User: The target is a DUF3224 domain-containing protein from the Telluria group: MLRASGPFEIAIIPAGAPEKEGRTAIARMALDKQYRGELTAAGKGTMLTAVSDTKGSAAYVAIERVSGTLAGRKGSFVLQHAGTMQGGTSRALITIVPDSGTEELSGITGSLALTVVDGKHFYALVYALGH

The starting binder is a nanobody: QVQLVESGGGLVQAGGSLRLSCAASERLDDSYKMGWFRQAPGKEREFVAAINLRSGSTDYADSVKGRFTISRDNNKNTISLQMNSLKPEDTAVYYCAAWKVELVGGFYLGTTHWGQGTQVTVSS

Where does it sit?

Model: It lies across the target's strands, mainly using its CDR3 loop. Binder Trp99 meets target Ile12 and Pro14, binder Phe107 rests near target Tyr60 and Met85, and framework residues reach target Ile13 and its neighbours. Numbering is sequential along each chain, not an antibody scheme. All structures and binding effects here are computed, so they are plausible estimates rather than measurements.

User: Choose one label for changing binder tryptophan 99 to threonine and threonine 112 to valine: beneficial, detrimental, or neutral.

Model: Detrimental, by a large predicted margin. In the starting binder, Trp99 hydrogen-bonds to the backbone of target Ile12, and both replaced residues lean on target Pro14. The variant cannot be placed reliably. Threonine may be too short to stand in for the indole ring, though this trial does not separate the substitutions.

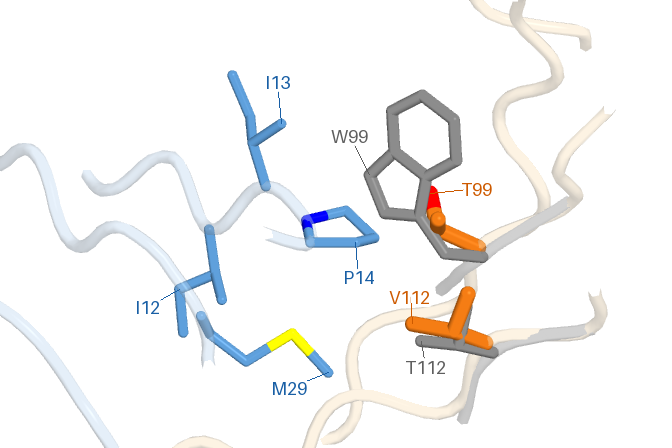
Tryptophan 99 to threonine and threonine 112 to valine, overlaid on the earlier pose, with old side chains gray, new ones orange, and target residues including Ile12 and Pro14 blue. Throughout, dashed lines are the polar contacts of just the one model drawn; the discussion ignores those that don't recur across predictions.

User: Does changing glycine 105 to glutamate and tyrosine 108 to arginine strengthen the binder's hold?

Model: No, predicted binding stays roughly where it was. Binder Tyr108 covers target Ile10, Ile12, Met47 and Leu114, whereas arginine only grazes target Met85 and Gly88. The pose shifts, and binder position 105 goes from brushing target Ser90 to a backbone hydrogen bond with target Leu114. Gains may offset losses. The starting design remains the running best.

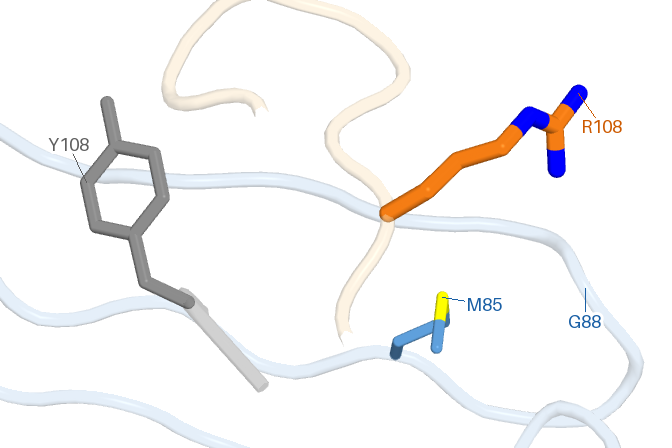
Tyrosine 108 to arginine near target Met85 and Gly88, with the old binder overlaid on the new pose.

User: Would glycine 105 to arginine with phenylalanine 107 to valine hurt how this binder sticks?

Model: No, it is predicted to help. Where glycine hardly touches, binder Arg105 hydrogen-bonds to the backbone of target Gly88 and, through its own backbone, to target Ser90. Binder Val107 covers less than phenylalanine but keeps target Tyr60, Gly83 and Thr84. Arginine's reach plausibly suits the target loop, although either substitution could drive the gain. Both enter the running best.

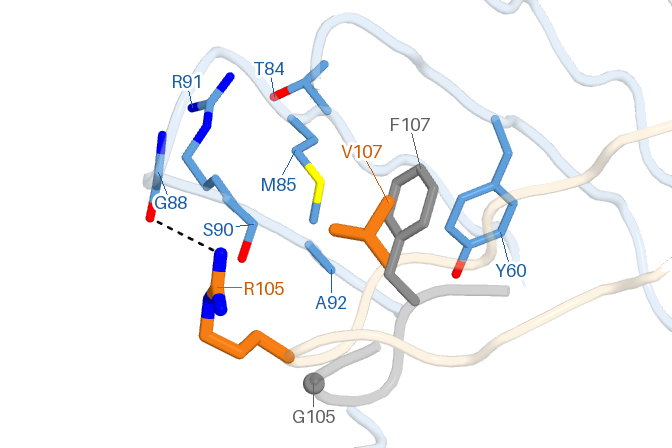
Glycine 105 to arginine and phenylalanine 107 to valine beside target Tyr60, Gly88 and Ser90.

User: Which better describes the variant with glycine 106 to tyrosine and valine 107 to proline: a stronger binder than the running best, or a weaker one?

Model: A far weaker one, as modelled. Binder Gly106 skims target Tyr60, Ala92 and Leu114, while tyrosine presses against them and hydrogen-bonds to that Tyr60. Proline loses valine's contacts with target Gly83 and Thr84 but finds others. The contacts alone do not explain the drop; removing glycine and adding proline may strain the loop.

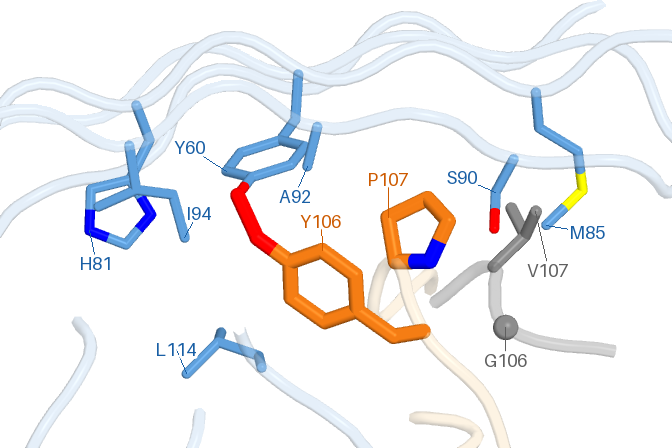
Glycine 106 to tyrosine and valine 107 to proline near target Tyr60 and Ala92, with the old binder overlaid on the new pose.

User: Is binder tryptophan 99 to isoleucine with tyrosine 108 to phenylalanine beneficial, detrimental, or neutral?

Model: Strongly detrimental in the prediction, with no dependable pose. Isoleucine's side chain cannot reproduce tryptophan's hydrogen bond to target Ile12. Phenylalanine keeps the ring that lies against target Met47 and Tyr60 but lacks the hydroxyl. Either loss could matter.

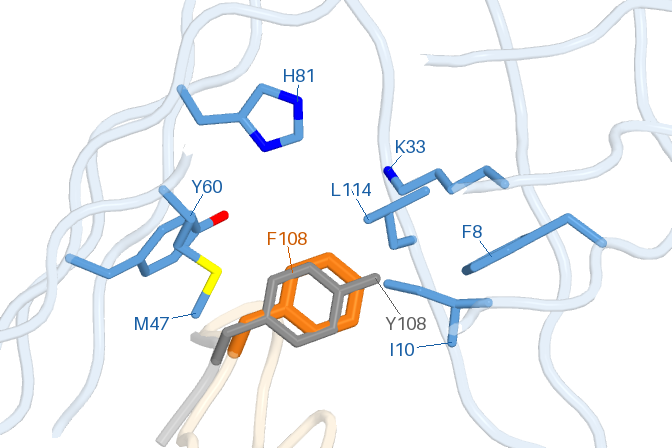
Tyrosine 108 to phenylalanine among target Ile10, Met47 and Tyr60.

User: Does arginine 105 to alanine with tyrosine 108 to lysine strengthen the binder's grip?

Model: No, binding is expected to get much weaker, and the variant's placement is uncertain. Alanine lacks arginine's reach toward target Gly88, while lysine puts a charge where tyrosine meets target Ile10, Met47 and Leu114. That greasy surface probably suits a ring better.

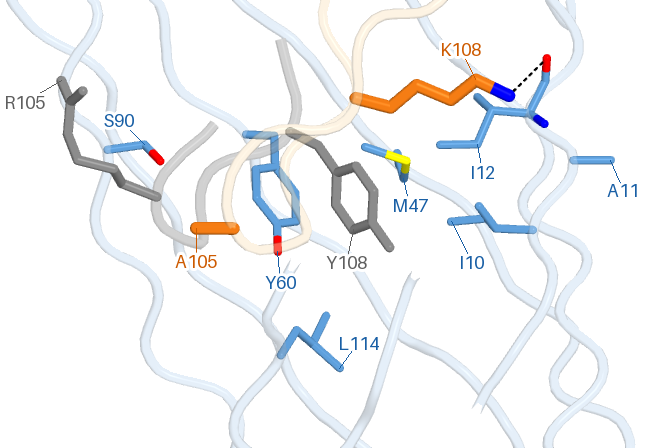
Arginine 105 to alanine and tyrosine 108 to lysine with target Ile10, Met47 and Ser90.

User: Would arginine 105 to aspartate with glycine 106 to asparagine hurt the binder?

Model: Yes, it's predicted to hurt. Binder Asp105 hydrogen-bonds to target Ser90 but gives up arginine's bond to target Gly88. Binder Asn106 settles against target Ala92, which glycine only brushes. That contact may not repay the shorter reach at 105 or the reduced flexibility at 106.

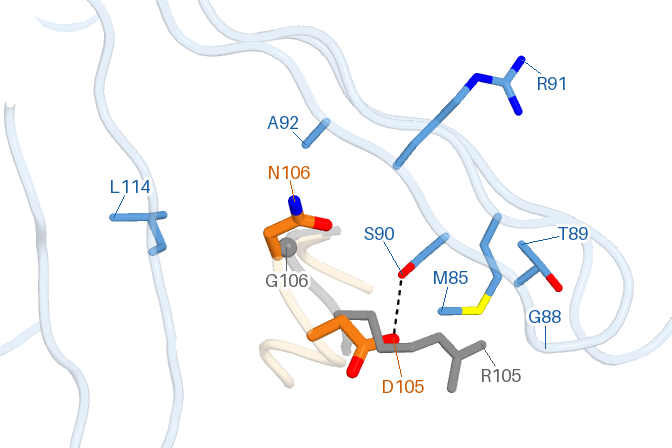
Arginine 105 to aspartate and glycine 106 to asparagine beside target Gly88, Ser90 and Ala92.

User: With arginine 105 to tyrosine and tyrosine 108 to asparagine, is the binder stronger or weaker than the running best?

Model: Much weaker, by prediction. The substitutions remove the side chain that bonds to target Gly88 and the ring covering target Ile10 and Met47. No trustworthy pose emerges, but an aromatic at binder position 105 apparently cannot make up for those losses.

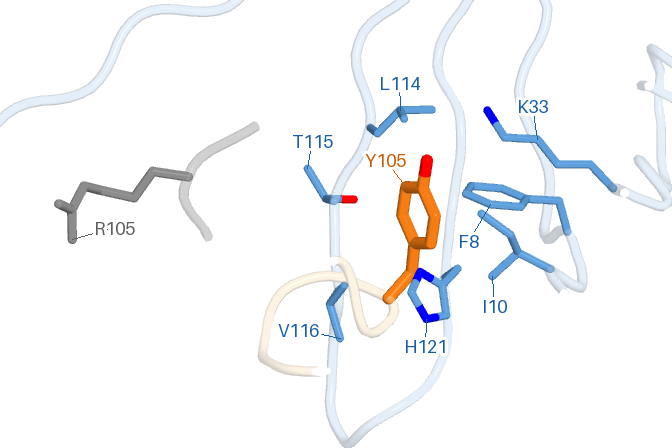
Arginine 105 to tyrosine, overlaid on the earlier pose, with target Leu114, Val116 and His121.

User: Choose a label for binder glycine 106 to phenylalanine with valine 107 to alanine: beneficial, detrimental, or neutral.

Model: Detrimental, with a large computed loss. Binder Phe106 turns glycine's light touch on target Ala92 and Leu114 into close contact, but binder Ala107 keeps only target Tyr60, losing Gly83 and Thr84. Alanine may be too small, or the loop may need glycine's freedom to bend.

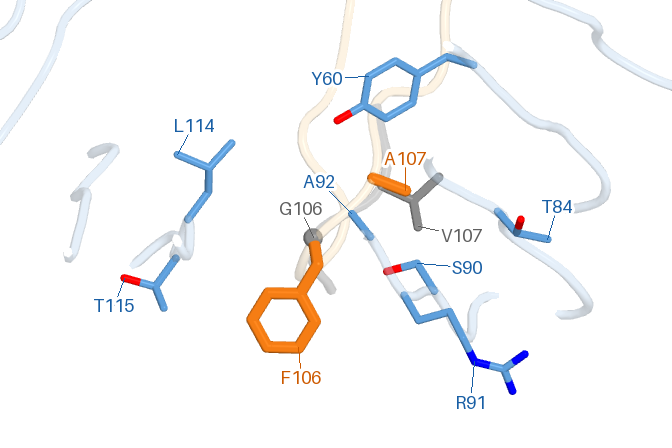
Glycine 106 to phenylalanine and valine 107 to alanine near target Tyr60, Ala92 and Leu114.

User: Does tryptophan 99 to methionine with valine 104 to histidine strengthen how the binder holds on?

Model: No, predicted binding falls sharply, leaving no reliable pose. Methionine is hydrophobic but cannot donate tryptophan's hydrogen bond to target Ile12. Histidine is more polar than valine and may be a poorer partner for target Met85.

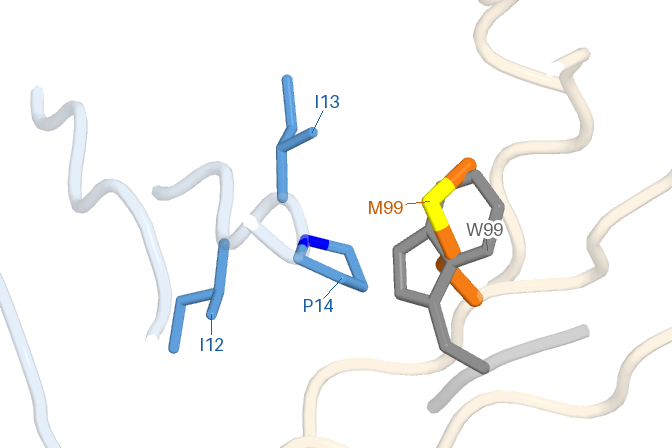
Tryptophan 99 to methionine beside target Ile12, Ile13 and Pro14.

User: Would valine 101 to phenylalanine with tyrosine 108 to arginine hurt how the binder sticks?

Model: Yes, it's predicted to hurt badly. Binder Val101 fits against target Ile12 and Met29, where phenylalanine might be crowded, and arginine replaces the ring that also meets target Ile12. Binder Arg108 is tolerated in the earlier shifted pose, but this combination finds no convincing arrangement.

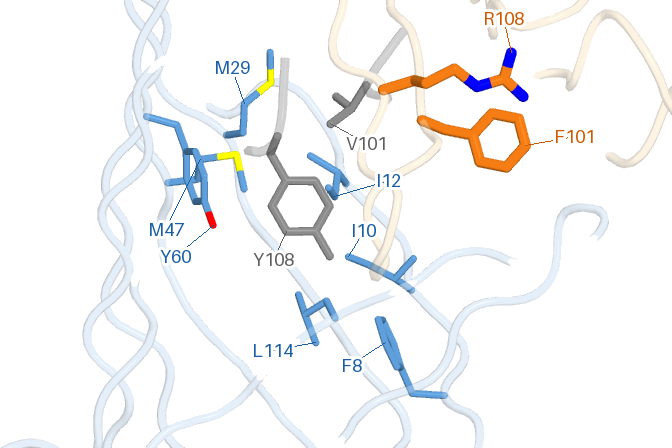
Valine 101 to phenylalanine and tyrosine 108 to arginine, overlaid on the earlier pose, near target Ile12, Met29 and Met47.

User: Does tyrosine 108 to asparagine with threonine 112 to aspartate give a stronger binder than the running best, or a weaker one?

Model: A far weaker one is expected, with its pose unresolved. Asparagine probably cannot span tyrosine's patch around target Ile10, Met47 and Leu114, and aspartate brings a charge to where threonine touches the target's nonpolar Pro14.

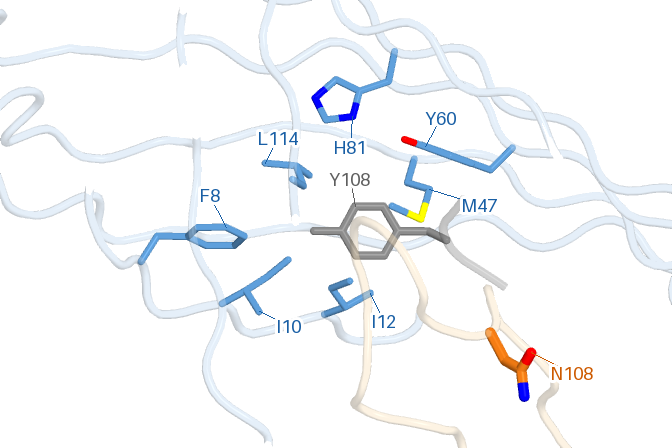
Tyrosine 108 to asparagine, overlaid on the earlier pose, among target Ile10, Met47 and Tyr60.

User: Which label fits binder tyrosine 108 to asparagine with leucine 109 to isoleucine: beneficial, detrimental, or neutral?

Model: Neutral, as predicted for a shifted pose. Binder Asn108 leaves tyrosine's patch for target Met85, while position 109 moves from that methionine to target Thr49, Val51 and Tyr60. Binder Val101 and Leu103 now cover target Met47, perhaps compensating for the missing ring. The running best is unchanged.

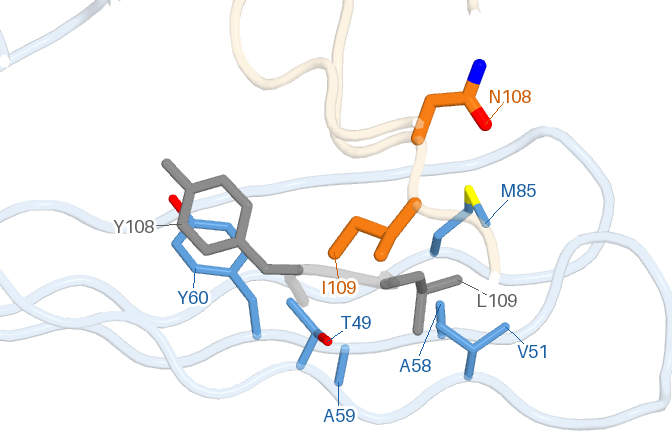
Tyrosine 108 to asparagine and leucine 109 to isoleucine near target Thr49, Val51 and Met85, with the old binder overlaid on the new pose.

User: Does arginine 105 to lysine with tyrosine 108 to histidine strengthen the binder's hold?

Model: No, modelled binding gets weaker. Binder Lys105 preserves the hydrogen bonds to target Gly88 and Ser90. Binder His108 retains target Met47 and Tyr60 but loses Ile10, Ile12 and Leu114. That suggests the smaller, more polar ring is costly, though lysine may contribute.

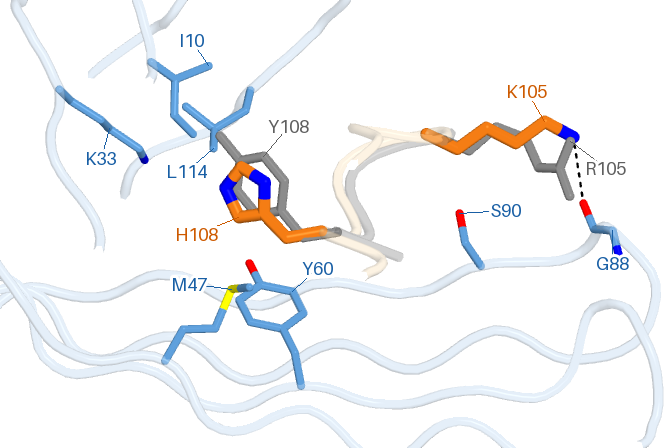
Arginine 105 to lysine and tyrosine 108 to histidine with target Met47, Tyr60 and Gly88.

User: Would valine 104 to isoleucine with leucine 109 to valine hurt the binder?

Model: No, it should help, according to the prediction. Binder Ile104 stays on target Met85 with a larger side chain, while position 109 trades that methionine for target Ala58. Nearby, binder Val107 gains target Met85, and binder Arg105 now hydrogen-bonds to the backbone of target Gly87 while resting on Gly88. The pair may let the loop seat more snugly. Both substitutions join the running best.

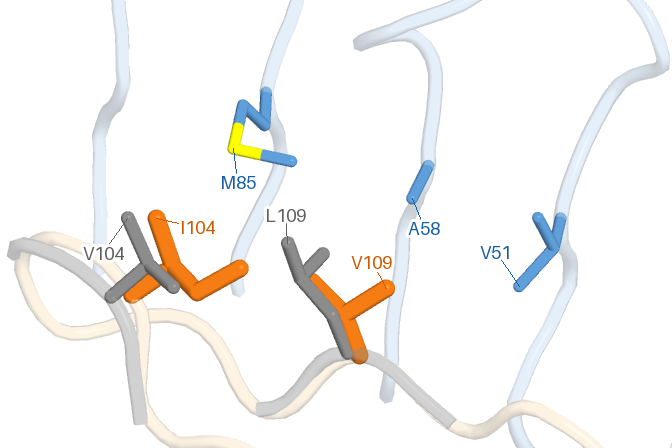
Valine 104 to isoleucine and leucine 109 to valine beside target Val51, Ala58 and Met85.

User: Is the variant with arginine 105 to aspartate and valine 107 to phenylalanine a stronger binder than this running best, or a weaker one?

Model: A much weaker one, as computed. Binder Asp105 loses arginine's hold on target Gly87 and Gly88. Binder Phe107 covers more than valine, adding target Ala58, Ala59 and Ser90, but the salt bridge between binder Glu44 and target Arg28 disappears. Broader local contact seemingly does not offset these losses.

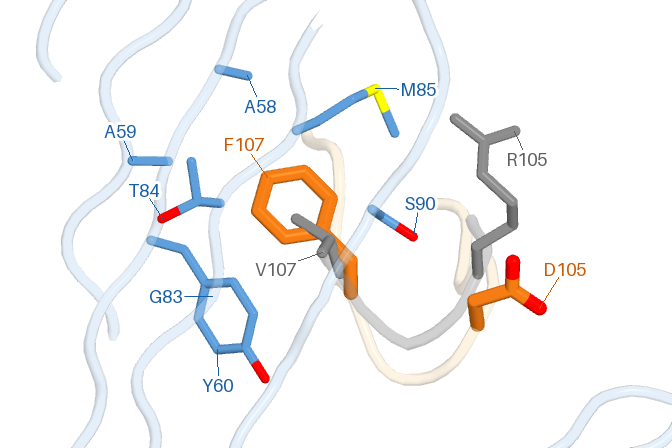
Arginine 105 to aspartate and valine 107 to phenylalanine near target Tyr60, Met85 and Ser90.

User: Choose one label for binder glycine 106 to aspartate with tyrosine 108 to asparagine: beneficial, detrimental, or neutral.

Model: Detrimental, and the predicted loss is large. Unlike glycine, binder Asp106 hydrogen-bonds to target Ser90 and Ala92, but binder Arg105 loses its own bond to that serine. Binder Asn108 bonds to target Tyr60 while giving up Ile10, Ile12 and Leu114. The new polar contacts probably cannot repay the lost hydrophobic cover.

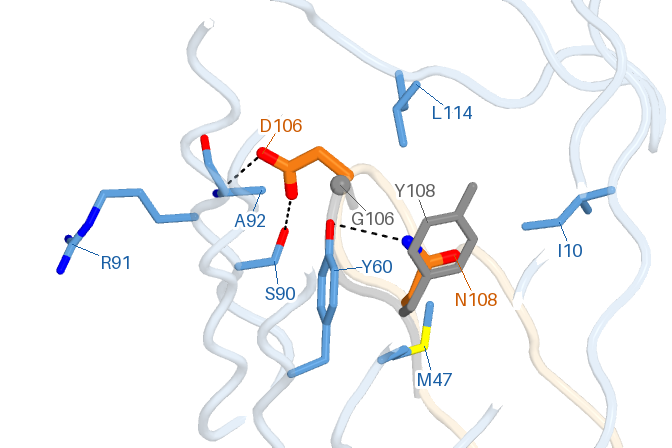
Glycine 106 to aspartate and tyrosine 108 to asparagine with target Tyr60, Ser90 and Ala92.

User: Which design is best overall?

Model: The one carrying valine 104 to isoleucine, glycine 105 to arginine, phenylalanine 107 to valine and leucine 109 to valine. It is predicted to bind far better than the start, with a confidently modelled interface. Its sequence is: QVQLVESGGGLVQAGGSLRLSCAASERLDDSYKMGWFRQAPGKEREFVAAINLRSGSTDYADSVKGRFTISRDNNKNTISLQMNSLKPEDTAVYYCAAWKVELIRGVYVGTTHWGQGTQVTVSS

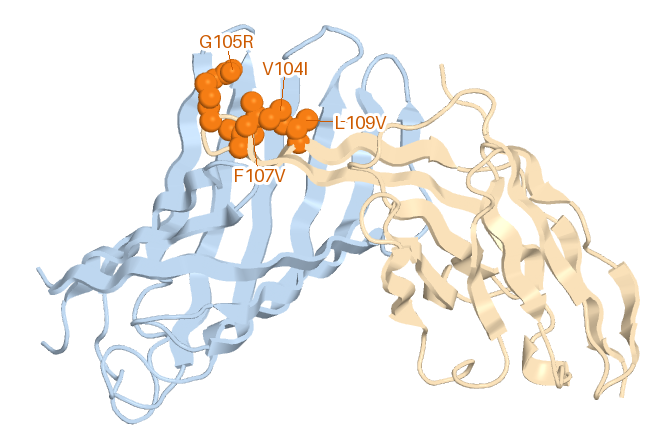
The whole final complex, with the target pale blue, the binder pale orange, and side chains that differ from the start as orange spheres.

User: What does this target want from a binder?

Model: The predictions favor two aromatic anchors on the binder: Trp99, bonding to the backbone of target Ile12, and Tyr108, covering the hydrophobic patch around target Ile10, Met47 and Leu114. They favor binder Arg105 reaching the target's Gly87 and Gly88 loop, and branched aliphatic side chains at binder 104, 107 and 109 around target Met85, Tyr60 and Ala58. Binder Val101, Leu103 and framework aromatics extend the nonpolar contact, and binder Glu44 pairs with target Arg28.

They disfavor replacing binder Trp99, adding a side chain at Gly106, or putting aspartate at 105, and replacing Tyr108 at best breaks even in a shifted pose. Because the substitutions come in pairs, each of these preferences remains an inference.